Designing a nanobody against a Planctomycetota glutaredoxin family protein

The target is a glutaredoxin family protein, or possibly one domain of it, from a Planctomycetota bacterium.

Target sequence: MKVLLYTRRGCHLCERVEEMLAFHAPTAVTMDVGTSPDLEHLFGTRVPVLEVNGRIAAEGQIDEQELLWHLGRPGTGAPTETKT

Starting nanobody, numbered sequentially along the chain like the target: EVQLVESGGGLVEAGGSLRLSCVASGLTSSHNVMAWFRQVPGQEREFVSHIESGGGKTYYADSVKGRFTISRDNAKNAMYLQMNELKPDDTAVYYCAALSTDWGYYGTVTIQMFWGQGTQVTVSS

Modelled complex:
């Protein structure tokens, strides 16, 4: 599983997702969008942006239930509360 | 080698429409985000719109929202920008861009942004 988080220094929402990833997906990679003007233009106002297996899966306020859903394999249990 | 080729630019009167195309070759990652940026000489490159692969999620800069529509044909590795209600302020060189993520062993990742050569859009008043 390939997990990448676009992040920014000083971003509190990013810090929460980084902490959750450190526990649930410790091999996840982070990329500070501030190191690249192009990444900043694309993602800078949207961080944190979560990429899983080459696809953008979630952004902004990402709670633990949503994170675990995206980290799960096809066929893992859905969240206990369905959100449409 | 990744190459992005834009087409469809030109001269158009205000209120008119243009459709830009971008065809990508060599883009082998299943992940790619394709985007349109534009640049007026002497100014920073400005984000216009992007479209994600997979889900087809779209994003637009406020200045073009409601007038521009981005779309994508994943089978052809092509992206399009339908530009309606064009204004003189839309005059710029429009660039196609693609974000590629390349994963190596041991969790290494290379993130690259590829750019086309640009296509001129000129909107006369």

All structures here are computed, so every effect on binding is a prediction and not a measurement.

What happens when the nanobody takes Y59→F and L99→R together? In CDR2, Y59 packs against and hydrogen-bonds to the target's R46 and E59, while L99 in CDR3 rests on the target's helical residues L39, L42 and F43. Predicted binding is much weaker, and the starting design remains the parent. No reliable bound arrangement emerges. Losing a hydroxyl and pushing a charge into a hydrophobic patch could each be costly, and this candidate cannot separate them.

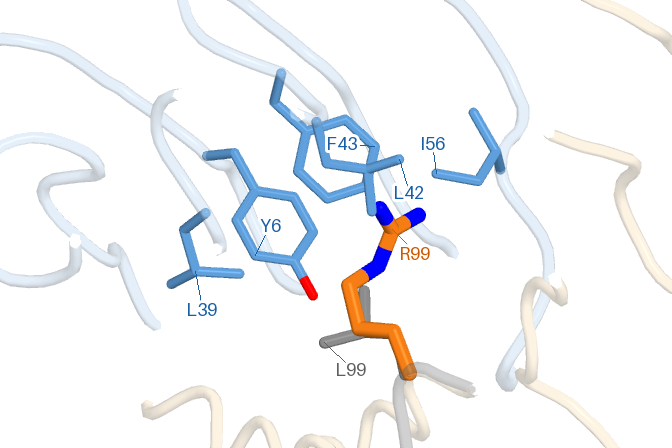
L99→R laid onto the parent's pose near target Y6, L39, L42, F43 and I56, with the old side chain gray, the new one orange and the target's residues blue. In every panel, a dashed line is a polar contact in that particular model; only those that persist from model to model count as bonds in the text.

How does L99→G fare alone, removing the side chain that touches the target's L39, L42 and F43? It is predicted to be severely damaging and is dropped. The nanobody again finds no convincing placement. Glycine leaves the patch uncovered and loosens the backbone, which suggests that the leucine anchors the interface.

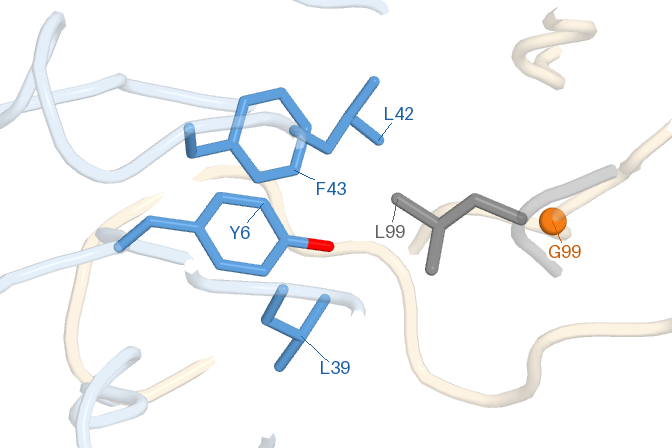
L99→G laid onto the parent's pose beside target Y6, L39, L42 and F43.

What does G54→P do in CDR2, where the nanobody's glycine only grazes the target's R55? Predicted affinity is about the same, so the parent stays. Proline also just brushes R55, and the nanobody's Y59 stops packing against the target's E59. The loop seems to accept a stiffer residue without profiting from it.

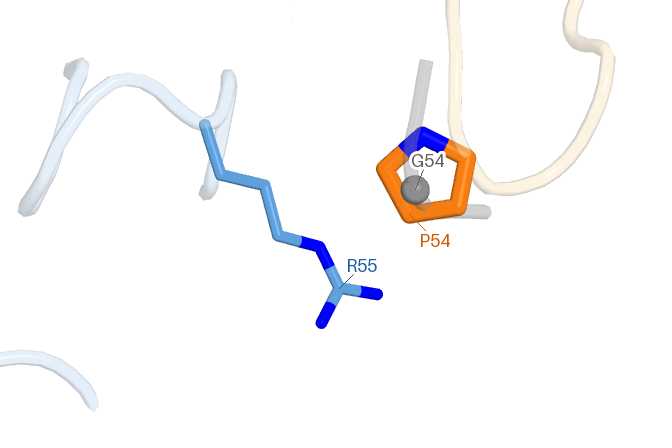
G54→P beside target R55.

What about N32→V in CDR1, replacing an asparagine in faint contact with the target's G54? This candidate is a better predicted binder and becomes the parent. Valine packs against the target's strand residues E51 and I56, although the nanobody's W115 loses its hydrogen bond to the target's D38. A compact nonpolar side chain probably suits I56 and the hydrocarbon stem of E51 better than an amide does.

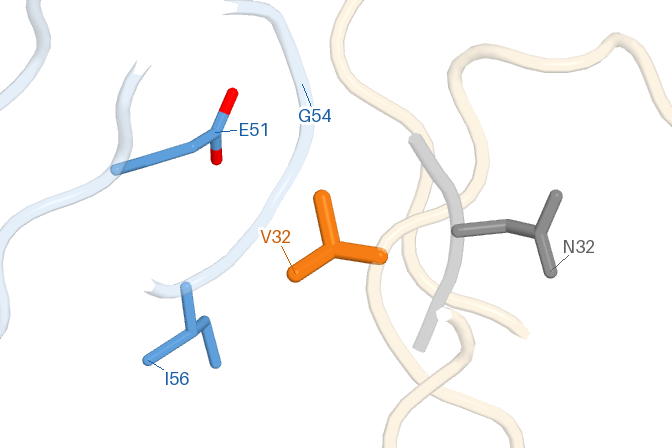
N32→V with target E51, G54 and I56.

What follows from K57→G, at a CDR2 lysine that forms a salt bridge with the target's E59? The mutation is predicted to be tolerated, with no gain, and is not kept. Glycine makes no lasting contact with the target. The bridge may be worth little because charged groups at a protein surface can interact almost as well with water.

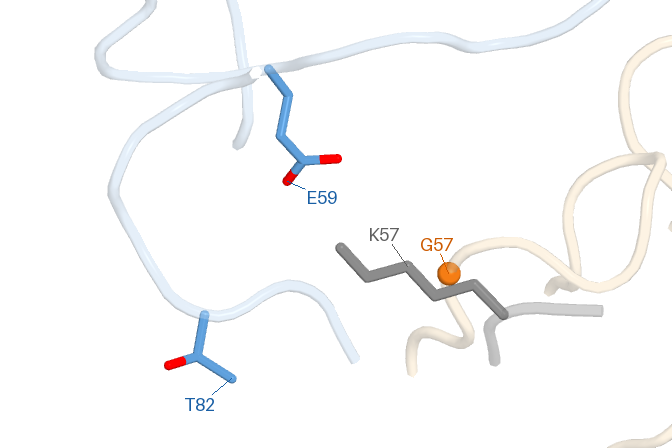
K57→G with target E59 and T82.

How does the nanobody respond to S53→I combined with G54→P? These CDR2 residues lightly touch the target's G54 and R55, respectively. Predicted binding is stronger, and both mutations enter the parent. Proline now packs against R55 and the nanobody's T101 gains contact with the target's L4, while isoleucine still only skims the target's G54. Proline alone was neutral in an earlier parent, hinting that the isoleucine matters, but the pair may work together to shape the loop.

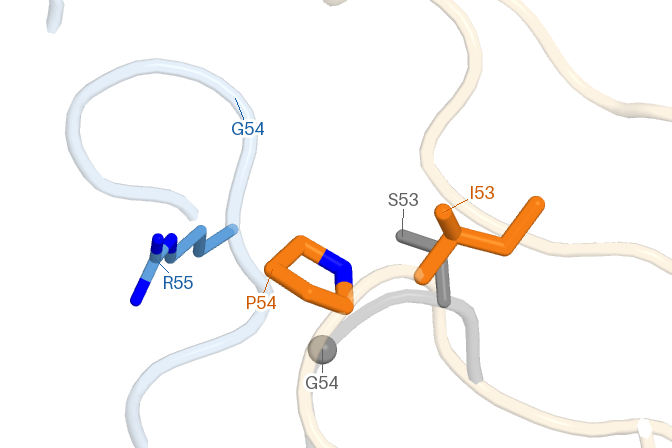
S53→I and G54→P near target G54 and R55.

What if CDR3 takes L99→N and V109→P? The leucine covers the target's L39, L42 and F43, and the valine leans on the target's V29. This is a far poorer predicted binder, and the parent is unchanged. The complex cannot be modelled with confidence. A polar amide is a plausible misfit for the leucine's hydrophobic patch, but proline could also distort the loop, so neither can be singled out.

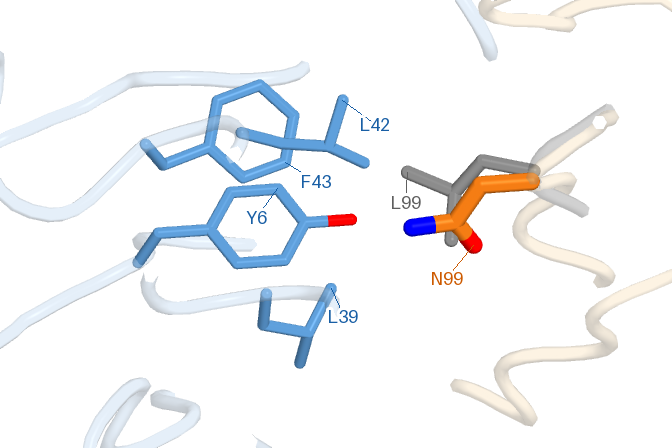
L99→N laid onto the parent's pose beside target Y6, L39, L42 and F43.

What comes of H31→I, at a CDR1 histidine with no stable target contact in the current parent? The mutation is predicted to be advantageous and is carried forward. Isoleucine makes no stable contact either, but its neighbor V32 regains the packing on the target's E51 and I56 that had lapsed in the parent. The benefit may be indirect, through the way CDR1 positions that valine.

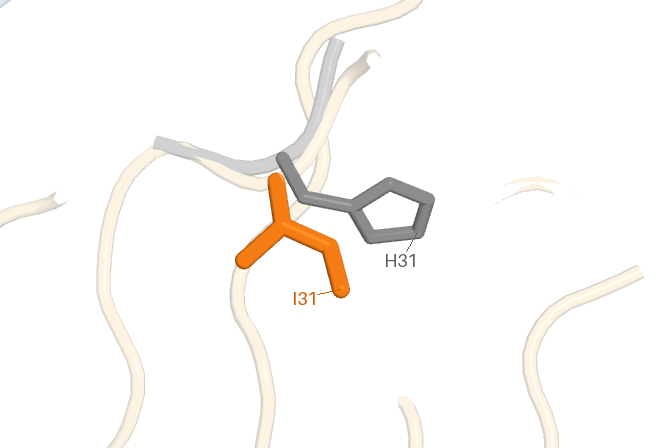
H31→I, with no target residue close enough to be drawn.

What is the effect of I53→V, shortening a CDR2 side chain that just reaches the target's G54? Predicted affinity hardly moves, and isoleucine stays. Valine makes glancing contact with the target's G54 and R55. Both side chains are nonpolar and branch next to the backbone, so they probably support the loop in similar ways.

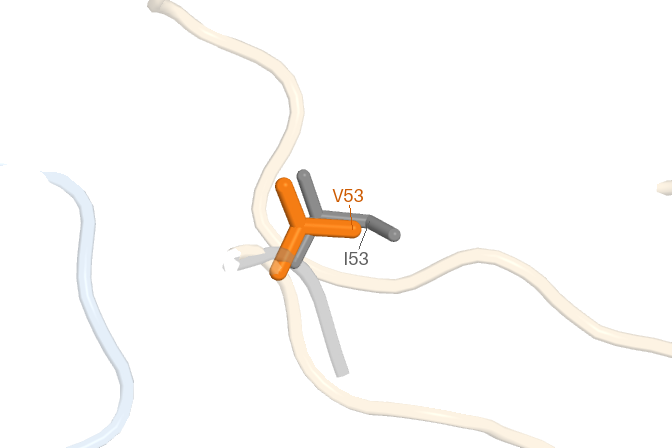
I53→V, with no target residue near enough to appear.

And L99→I, which exchanges the leucine on the target's L39, L42 and F43 for its isomer? The swap is computed to be highly unfavorable and is discarded. Isoleucine keeps L42 but loses L39 and F43, and the nanobody's M113 also slips off L42. New packing of the nanobody's F37 on the target's D38, and of its I111 on the target's Y6, does not compensate. Hydrophobicity alone is evidently insufficient: leucine branches farther from the backbone, and that shape probably lets it fill the patch.

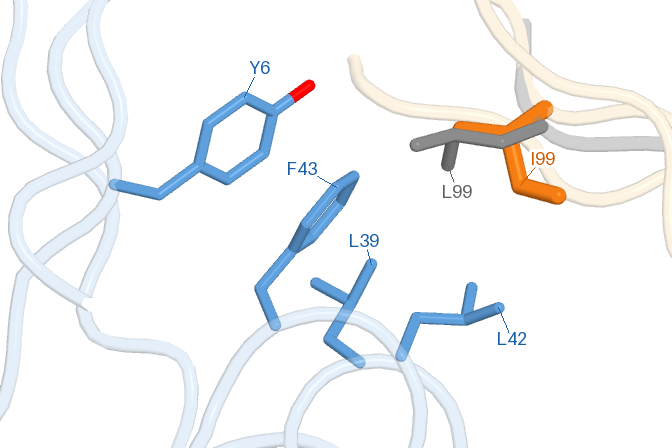
L99→I among target Y6, L39, L42 and F43.

Where do V32→D and I53→S lead? The nanobody's V32 sits against the target's E51 and I56, while its I53 barely meets the target's G54. Predicted affinity is much lower, and neither mutation is kept. Aspartate loses I56 and brings its negative charge close to that of E51, and serine has no persistent contact. The nanobody's T101 also stops packing on E51, though its I111 picks up the target's Y6. Charge repulsion is a likely contributor, but undoing the isoleucine may share the blame.

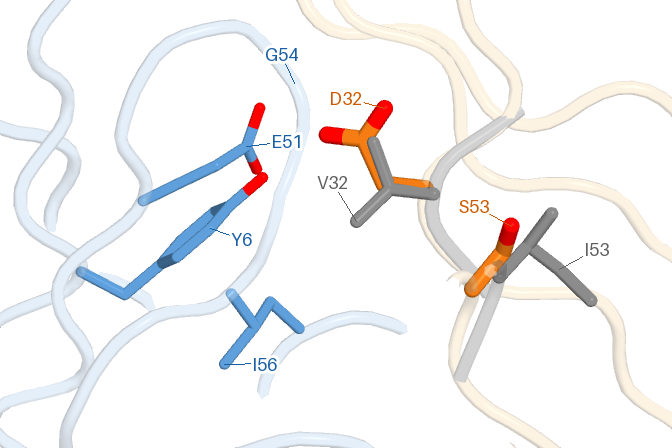
V32→D and I53→S with target Y6, E51, G54 and I56.

How does Y59→Q turn out, given that this CDR2 tyrosine hydrogen-bonds to the target's R46 and E59 and packs against R46? Predicted binding is weaker, so tyrosine remains. Glutamine preserves the packing on R46 and the bond to E59, but not the bond to R46. A rigid ring probably holds the tyrosine's hydroxyl where it can serve both charged partners, which a flexible amide does less well.

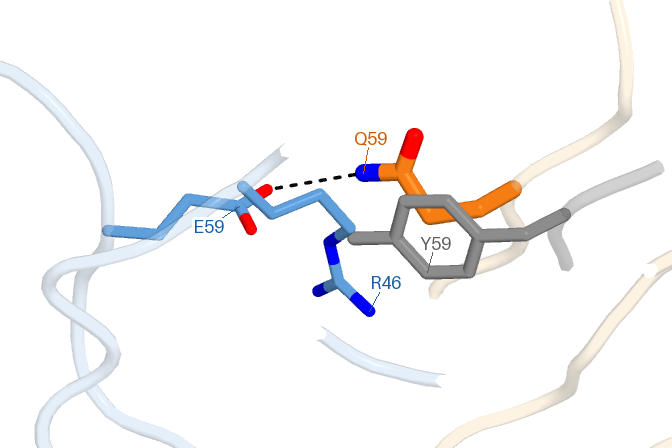
Y59→Q with target R46 and E59.

What happens with P54→G and G55→N in CDR2? The nanobody's proline packs against the target's R55, and the glycine after it has no regular target contact. The pair is computed to be favorable and gives the next parent. The nanobody's N55 hydrogen-bonds to the backbone of the target's I56, while the restored glycine only grazes R55 and the nanobody's W103 loses contact with the target's L4. An amide pairing with a strand's backbone is a plausible source of the gain, although the glycine's flexibility may be needed to place it.

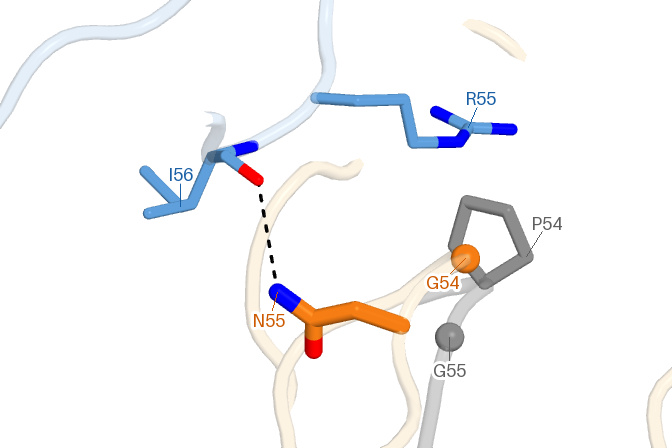
P54→G and G55→N beside target R55 and I56.

What does T108→R bring to a CDR3 position that has no consistent contact with the target? Predicted binding is essentially unchanged, and the mutation is left out. Arginine finds no steady partner on the target either, so its long, charged side chain probably stays in solvent.

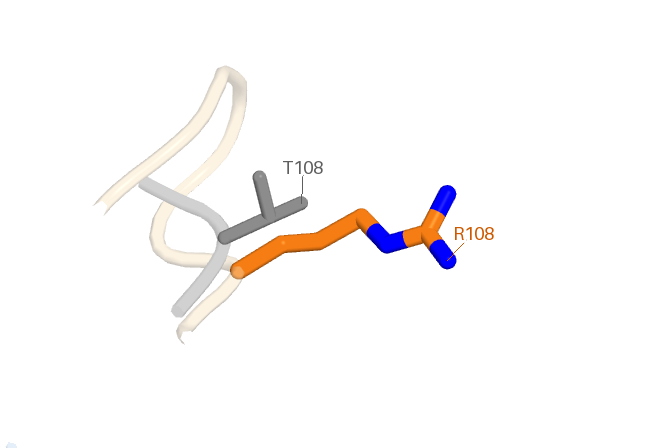
T108→R, with no target residue close enough to be shown.

How about Y105→P, replacing a CDR3 tyrosine that likewise does not engage the target? The candidate is neither a better nor a poorer predicted binder, and the parent stands. Proline also stays clear of the target. The ring appears dispensable, and this part of the loop seems able to accommodate a restricted backbone.

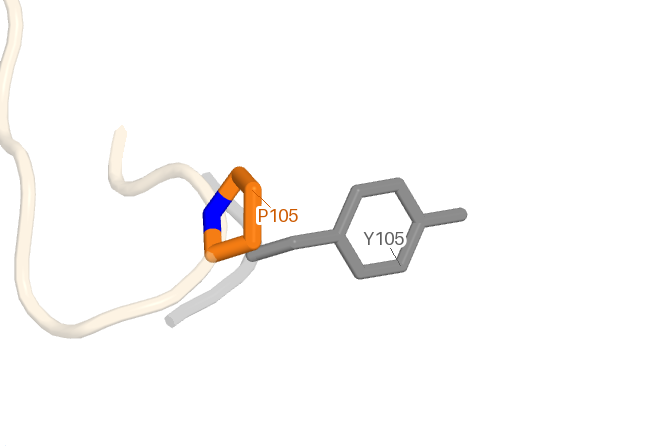
Y105→P, with no target residue within drawing range.

What if G104→D accompanies Y105→P, when neither original CDR3 residue holds a contact with the target? The combination is predicted to be tolerated but no improvement, and it is set aside. Neither new residue engages the target, which may explain why an added charge and a stiffer backbone matter so little.

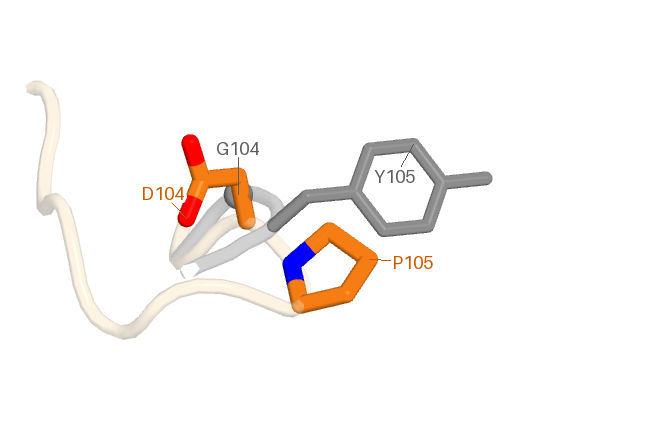
G104→D and Y105→P, with no target residue near enough to be drawn.

What does G104→D do by itself, at that same noncontacting glycine? Predicted affinity stays level, and the parent keeps its glycine. Aspartate again forms no stable contact. With each mutation neutral alone, the previous result is unlikely to conceal a gain cancelled by a loss.

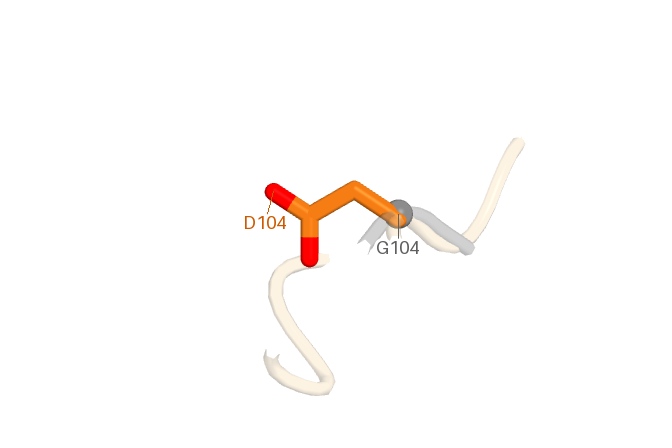
G104→D, with no target residue close enough to appear.

How does T101→H play out in CDR3, where threonine packs against the target's L4 and E51 and hydrogen-bonds to E51? Predicted binding is far weaker, and threonine is retained. Histidine keeps its hold on E51 and adds a hydrogen bond to the target's Y6, but loses L4. The larger ring may fit poorly where a small polar side chain nestles, though the contacts alone do not explain so large a drop.

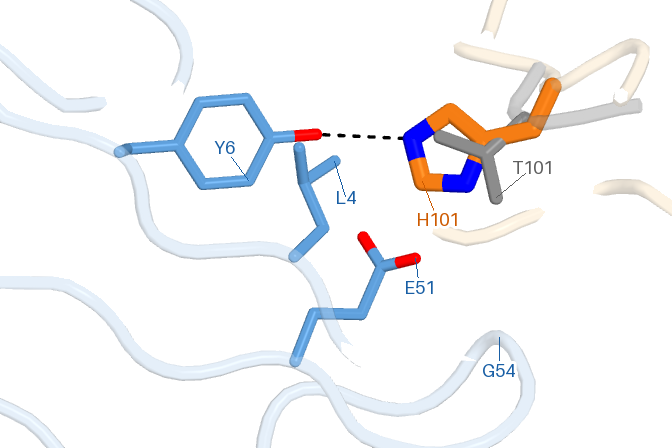
T101→H with target L4, Y6, E51 and G54.

The best design overall is the parent produced by P54→G and G55→N. It differs from the start by H31→I, N32→V, S53→I and G55→N, with position 54 back to glycine. Its predicted binding is much stronger than that of the starting nanobody, and its interface is modelled with confidence.

Final nanobody: EVQLVESGGGLVEAGGSLRLSCVASGLTSSIVVMAWFRQVPGQEREFVSHIEIGNGKTYYADSVKGRFTISRDNAKNAMYLQMNELKPDDTAVYYCAALSTDWGYYGTVTIQMFWGQGTQVTVSS

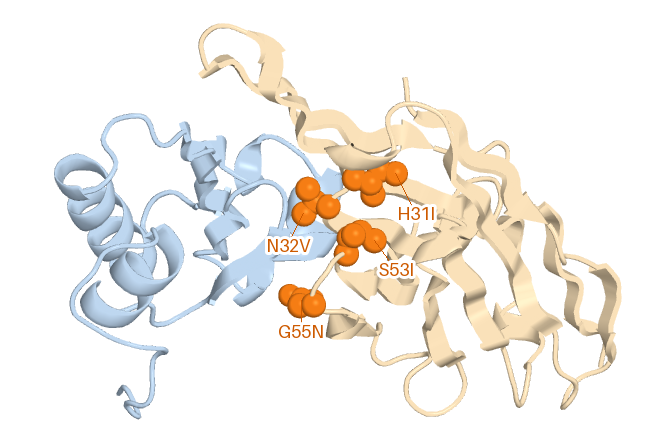
The final complex, with the target pale blue, the nanobody pale orange and the side chains that differ from the start as orange spheres.

For this target, the predictions favor a leucine at nanobody position 99 covering the helical patch of L39, L42 and F43. They also favor a small hydrogen-bonding threonine at 101 against the target's L4 and E51, a compact nonpolar valine at 32 against its E51 and I56, and a tyrosine at 59 bridging its R46 and E59. In the best design, asparagine at 55 follows a glycine and reaches the backbone of the target's I56, while the nonpolar residues at 31 and 53 probably help indirectly.

Other modelled contacts surround these, though their individual worth is untested. The nanobody's W103, V109 and I111 cover the target's strand residues K2, V3, L4, V29 and M31. Its F37, F47, M113 and W115 lie along the target's D38, H41 and L42, and its R45 and E52 form salt bridges with the target's D38 and R46, respectively.

The predictions argue against replacing the nanobody's L99, even with isoleucine, against histidine at 101 or glutamine at 59, and, less certainly, against a negative charge at 32 beside the target's E51. The mutations tried at nanobody positions 57, 104, 105 and 108 make little predicted difference, so these look like places with room to vary.